Target, the bacterial growth inhibitor PemK: MEHLHQGDILKIDKIVHPVLVASKDFFNSSGEIIGCPIIINSKPGPLHIWMSTENTKGYIHCEKLALLDLSIRGYKKTDSLPISEMINVSDAIQGIFEYI

Starting nanobody, numbered sequentially: QVKLEESGGGLVQAGRSLRLSCAASEHLSGFIQMGWFRQAPGKERESVAVIGRSGSSTSYADSVKGRFTISRDNAKKTLYLQMNSLKPEDTAVYYCAAVHRRDVLEWSWGQGTQVTVSS

The two are predicted to dock like this:
């Protein structure tokens, strides 16, 4: 099975928007990932983080977390988010759930 | 608790430039994103430019692309907006905004600085 890494940007069959793999490599080894869509023409928001890589640009919607079973869906890796940007996404996601 | 304070606004002739500054009360590393918004009379507040924590990702409204540049200086705890080739349509109150990792559900806002572009 191909390794899916945190920060991978995937084009997934029947999903309109590119998906950022937000879950860590160990979680992903089962063939499931937790990801966020990247949407180019959405409104800015505190959880909508702009990104631009060689092949992909748009707002990462950190609140639109989805569990996706990639053992049963076709997909391809199209890009990767640099670690410096992935830290922002991770902080945003953690902030949704952190204790006050 | 986060304090953001804008400066650099004013009255300027079309075609000229202004540089807005936003001083933050804490290190910029705590903000997952920062940006400039503006609100013209009778209009909704709109995003002008947004920059990520690392400074490597920037987004601009189509109406300002190529004319405005967002930047940050971590040592000075300051966010900048360089506004070149100003047009009367750029007239608005400009707001500094940031999202701190302690409270990711809301923007923190400055009080705003007026920019008026005369023809």

All structures and binding effects here are a model's predictions, presumably reasonable but not measured.

## Design 1: positions 104 and 105

With threonine in place of Val104 and tyrosine in place of Leu105, the binder is predicted to grip less tightly than the starting design. In CDR3, Val104 rests against target Leu47, Ala92 and Gly95, while Leu105 grazes the surface. The variant cannot be placed reliably, so neither mutation can be singled out. The start remains the working design.

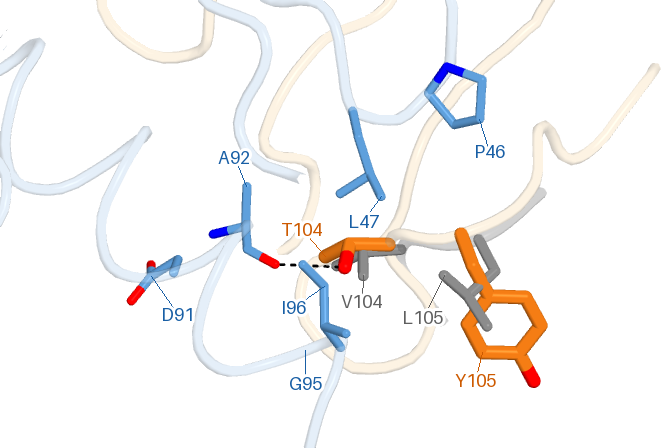
Threonine and tyrosine in place of Val104 and Leu105 near target Leu47 and Ala92, with old side chains gray, new ones orange and target residues blue. Each close-up shows one of several predicted models, with close polar atoms joined by dashes; some don't hold up in repeat predictions, and the text doesn't count them.

## Design 2: position 59

Asparagine in place of Ser59 brings a predicted gain in complex formation. Both side chains lie against target Trp50 and hydrogen-bond to target Tyr59, but the longer amide may fit this CDR2 site better. Binder Leu105 also picks up target Leu47. Asn59 joins the working design.

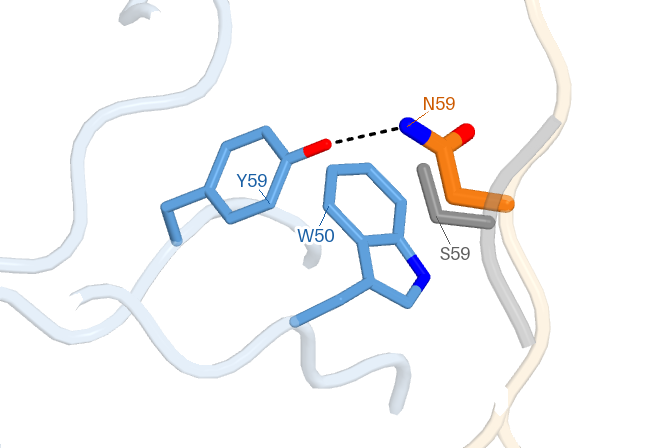
Asparagine in place of Ser59, beside target Trp50 and Tyr59.

## Design 3: position 32

The variant with tyrosine in place of Ile32 shows poorer predicted binding. This CDR1 residue still touches target Asn88 and Ala92, adds Ile49, and trades a backbone hydrogen bond with Asn88 for a bond to the Pro46 backbone. Binder Leu105 loses target Leu47, so the ring may be too bulky to fit without shifting the interface.

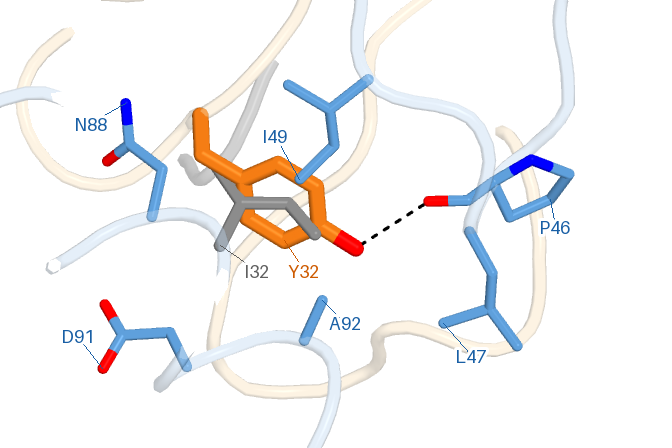
Tyrosine in place of Ile32, near target Pro46, Ile49 and Asn88.

## Design 4: positions 59, 101 and 105

With valine in place of Asn59, tyrosine in place of Arg101 and valine in place of Leu105, the modelled nanobody seems to bind less strongly than the working design. Val59 cannot hydrogen-bond to target Tyr59, uncharged Tyr101 gives up the salt bridge to target Asp91, and the shorter Val105 loses target Leu47. Any of these could matter.

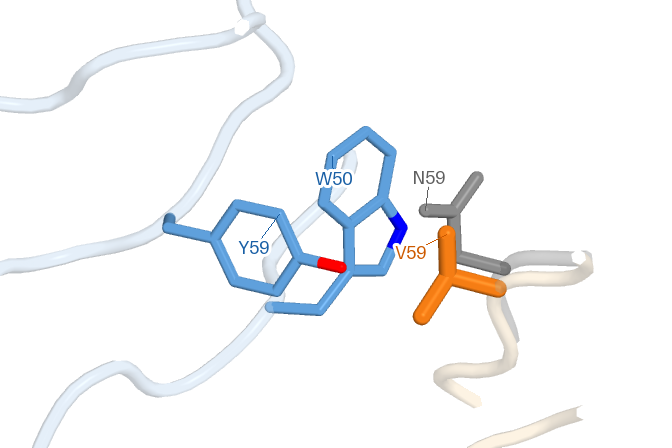
Valine in place of Asn59, beside target Trp50 and Tyr59.

## Design 5: positions 99 and 104

By the model's reckoning, isoleucine in place of Val99 and leucine in place of Val104 make a far weaker binder. These CDR3 valines cover target Pro46, Leu47, Ala92 and Gly95. Larger side chains may not fit there, though the variant has no dependable pose to confirm this.

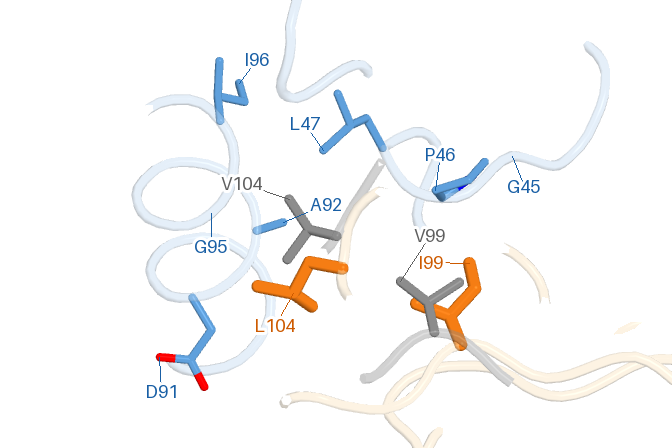
Isoleucine and leucine in place of Val99 and Val104, near target Pro46 and Ala92.

## Design 6: positions 52 and 53

The form with asparagine in place of both Gly52 and Arg53 is predicted to grip more tightly. In CDR2, Asn52 now brushes target Trp50 and Glu85, while Asn53 stays against target Asn88. Binder Arg101 gains a hydrogen bond to that same Asn88, and Ser56 replaces Ser54 in bonding to target Glu85. The benefit may lie in this rearranged polar network. Both mutations are kept.

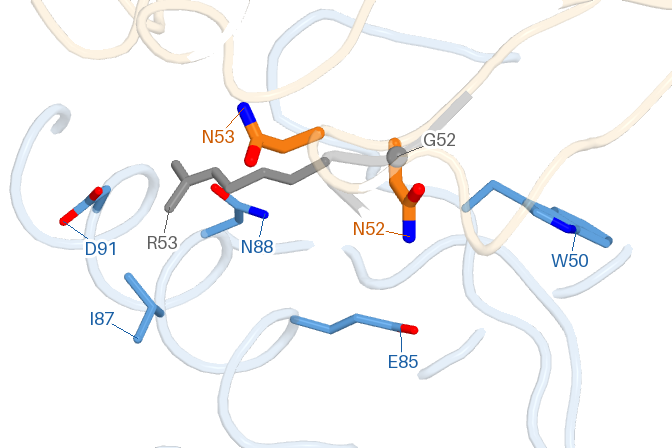
Asparagines in place of Gly52 and Arg53, near target Trp50, Glu85 and Asn88.

## Design 7: positions 53 and 59

Arginine in place of Asn53 and serine in place of Asn59, both reversions, cause a large computed loss in binding. Arg53 gains a hydrogen bond to target Asn88 and a salt bridge to target Asp91. However, binder Arg101 loses its bond to Asn88, and Ser59 makes none to target Tyr59. The two arginines may compete for one patch, but either reversion could contribute.

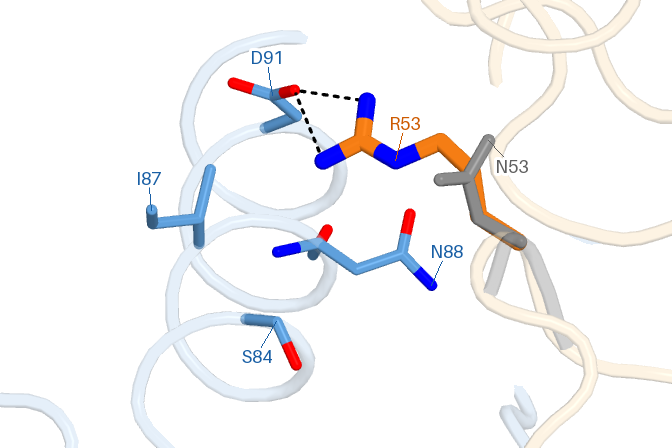
Arginine in place of Asn53, near target Asn88 and Asp91.

## Design 8: position 32

The variant with leucine in place of Ile32 shows essentially unchanged predicted binding. Leucine settles against target Asn88 and Ala92, which isoleucine only skims here. Their similar size and nonpolar character probably make them interchangeable. Ile32 stays.

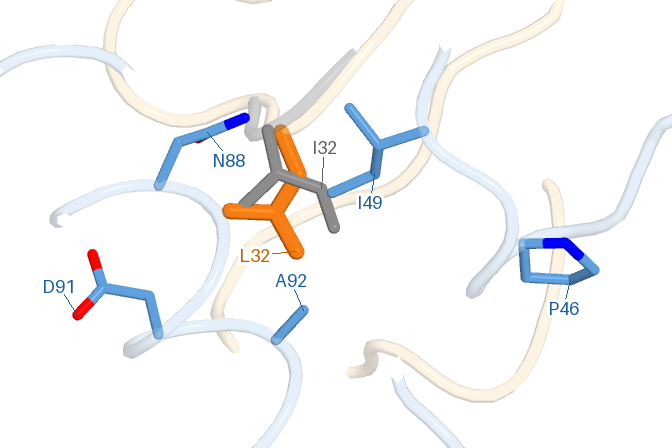
Leucine in place of Ile32, near target Asn88 and Ala92.

## Design 9: positions 57 and 107

With glutamine in place of Ser57 and asparagine in place of Trp107, the modelled nanobody seems to bind less strongly. Gln57 adds hydrogen bonds to target Glu85 and the Ser52 backbone. However, target Gly45 and Pro46 lose both the tryptophan's cover and their backbone bonds to binder Gln33, which plausibly outweighs the additions.

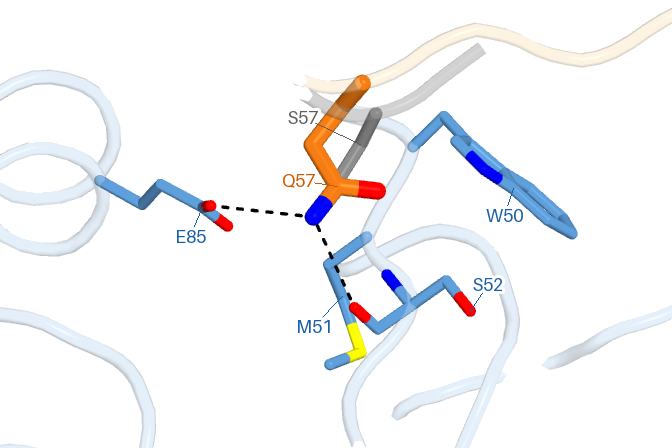
Glutamine in place of Ser57, near target Met51, Ser52 and Glu85.

## Design 10: positions 30 and 106

The model rates the variant with serine in place of Gly30 and arginine in place of Glu106 a stronger binder than the working design. The contacts do not explain why: before and after, position 30 has no stable partner on the target and position 106 only grazes target Pro46. Both mutations carry forward.

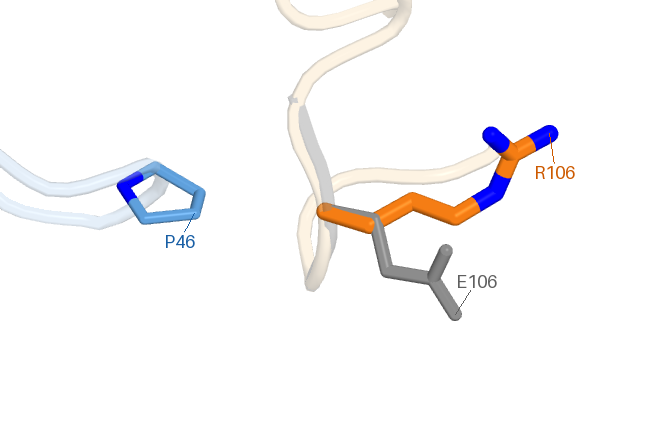
Arginine in place of Glu106, near target Pro46.

## Design 11: position 32

With tyrosine in place of Ile32, the updated binder is predicted to grip less tightly. Where isoleucine rests on target Ala92, the ring also reaches target Ile49, Asn88 and the Pro46 backbone. Binder Asn53 loses its contact with Asn88, again suggesting that bulk here disturbs other contacts.

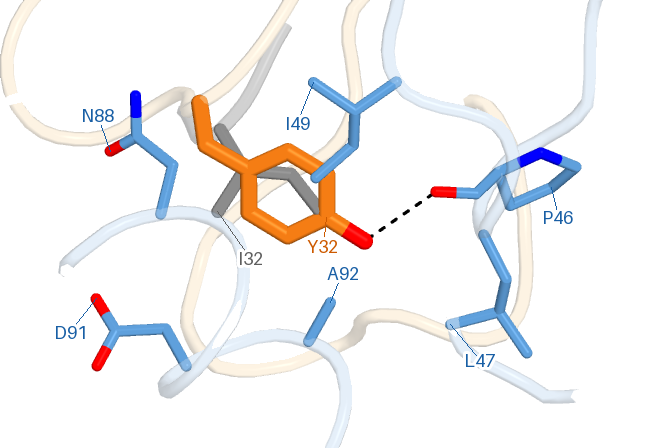
Tyrosine in place of Ile32, among target Pro46, Asn88 and Ala92.

## Design 12: position 102

Lysine in place of Arg102 makes no appreciable difference to predicted complex formation. Arginine has no lasting target contact and lysine merely brushes target Glu98, as suits a charge-preserving swap on the periphery. Arg102 stays.

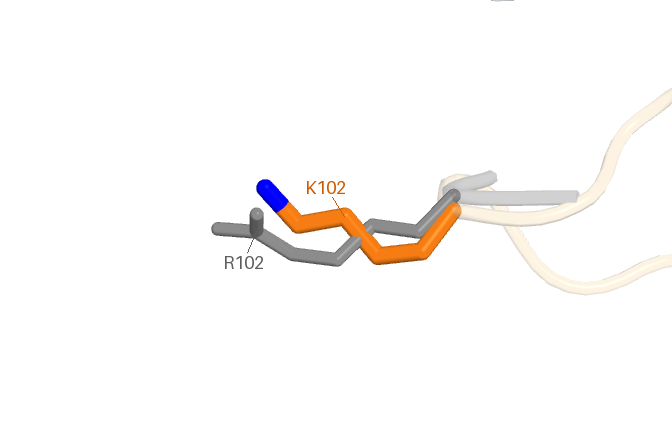
Lysine in place of Arg102, with no target residue close enough to draw.

## Design 13: position 53

The variant with glutamine in place of Asn53 shows about the same computed binding. Both amides lean on target Asn88, so the extra length apparently adds little. Asn53 is retained.

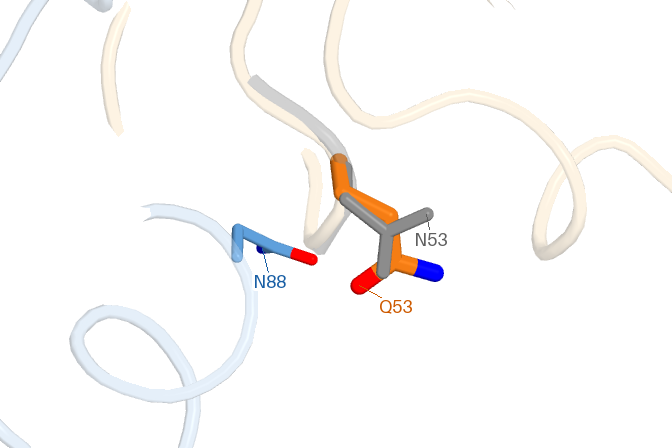
Glutamine in place of Asn53, beside target Asn88.

## Design 14: positions 53 and 106

With tryptophan in place of Asn53 and glutamate in place of Arg106, the nanobody seems, in the model, to bind less strongly. Position 53 still meets target Asn88 and position 106 still skims target Pro46, so the contacts offer no explanation. The bulky ring, the restored negative charge or both could be responsible.

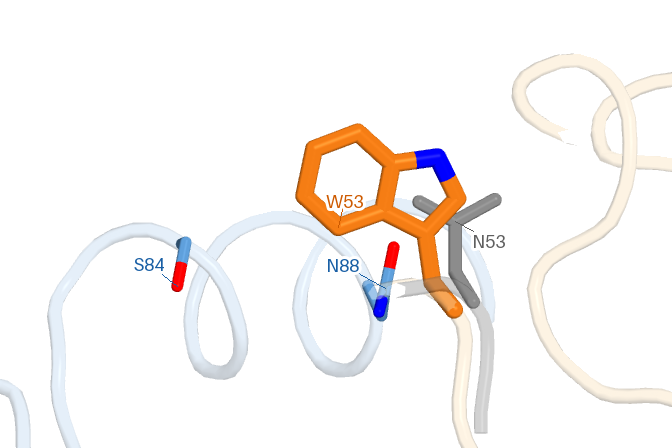
Tryptophan in place of Asn53, near target Ser84 and Asn88.

## Design 15: position 105

By the model's reckoning, proline in place of Leu105 gives a weaker binder. Leucine spans target Leu47 and Ile96, whereas proline reaches only Leu47. The lost hydrophobic contact is a likely cause, and proline may also constrain the CDR3 backbone.

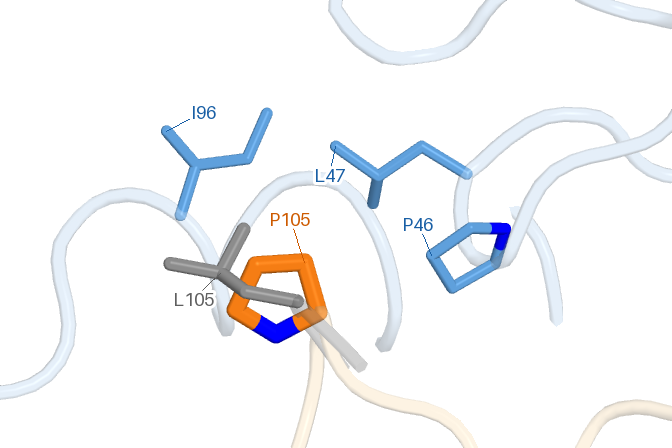
Proline in place of Leu105, near target Leu47 and Ile96.

## Design 16: positions 50 and 105

The form with lysine in place of Val50 and histidine in place of Leu105 is predicted to grip far less tightly. Val50 lightly touches target Trp50 and Tyr59, and Leu105 sits on target Leu47 and Ile96. Charged or polar groups may suit these largely hydrophobic spots poorly, but the model finds no convincing placement for the variant.

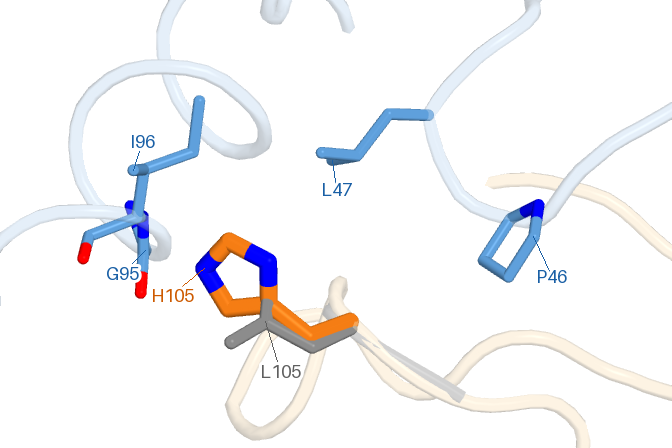
Histidine in place of Leu105, overlaid on the working design's pose near target Leu47 and Ile96.

## Design 17: positions 57, 58 and 102

Alanine in place of both Ser57 and Thr58, with lysine in place of Arg102, yields a predicted gain in binding. Ala57 gives up a hydrogen bond to the target's Ser52 backbone but nestles against its Met51 and Ser52. Ala58 keeps the backbone bond to target Trp50, and binder Ser54 replaces Ser56 in bonding to target Glu85. Lys102 has no stable contact and makes little difference alone, so the alanines probably account for the gain. All three are kept.

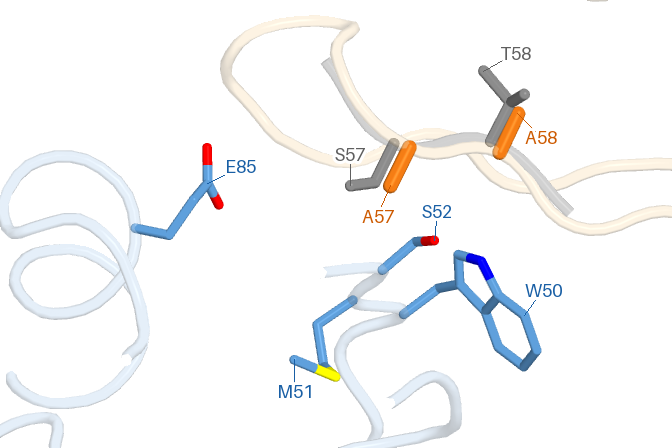
Alanines in place of Ser57 and Thr58, along target Trp50, Met51 and Ser52.

## Design 18: positions 32 and 58

The variant with alanine in place of Ile32 and leucine in place of Ala58 shows far poorer predicted binding. Ala32 exchanges packing against target Asn88 for a backbone hydrogen bond, while Leu58 keeps its bond to target Trp50. Binder Asn52 and Ser54 lose contacts with target Glu85, and Arg101 its bond to target Asn88. Either size change may unsettle this network.

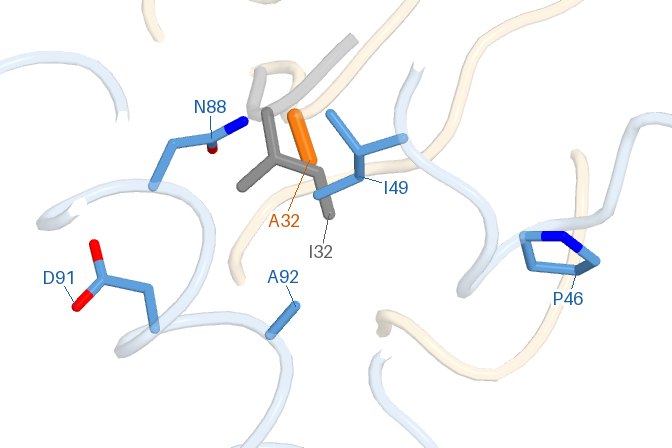
Alanine in place of Ile32, near target Asn88 and Ala92.

## What the predictions favor

Design 17 is the best overall, with far stronger predicted binding than the start. It carries Ser30, Asn52, Asn53, Ala57, Ala58, Asn59, Lys102 and Arg106.

Final sequence: QVKLEESGGGLVQAGRSLRLSCAASEHLSSFIQMGWFRQAPGKERESVAVINNSGSAANYADSVKGRFTISRDNAKKTLYLQMNSLKPEDTAVYYCAAVHRKDVLRWSWGQGTQVTVSS

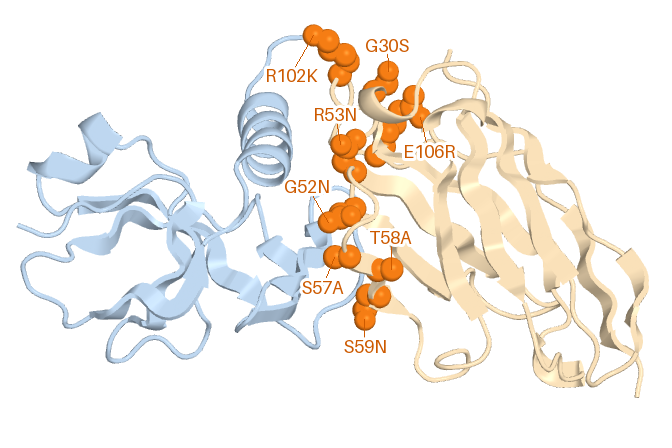
The final complex, with the target pale blue, the binder pale orange and mutated side chains as orange spheres.

The predictions favor a hydrophobic CDR3 face: Val99 and Trp107 over target Pro46, compact Val104 against target Leu47, Ala92 and Gly95, and Leu105 reaching target Ile96. In CDR1, they favor isoleucine or leucine at position 32, with Gln33 bonding to the target's backbone.

Polar partners complete the interface: Arg101 for target Asn88 and Asp91, an amide at position 53 for target Asn88, Asn52 and Ser54 for target Glu85, and Asn59 for target Trp50 and Tyr59. Small side chains at binder positions 57 and 58 appear to suit the adjoining target strand.

The predictions argue against tyrosine at binder position 32 and proline at 105. Combined mutations suggest, less certainly, that one should also avoid enlarging the CDR3 valines, making that face polar, replacing Arg101 or Trp107, or restoring Arg53. New hydrogen bonds and salt bridges do not ensure better predicted binding when established contacts are lost.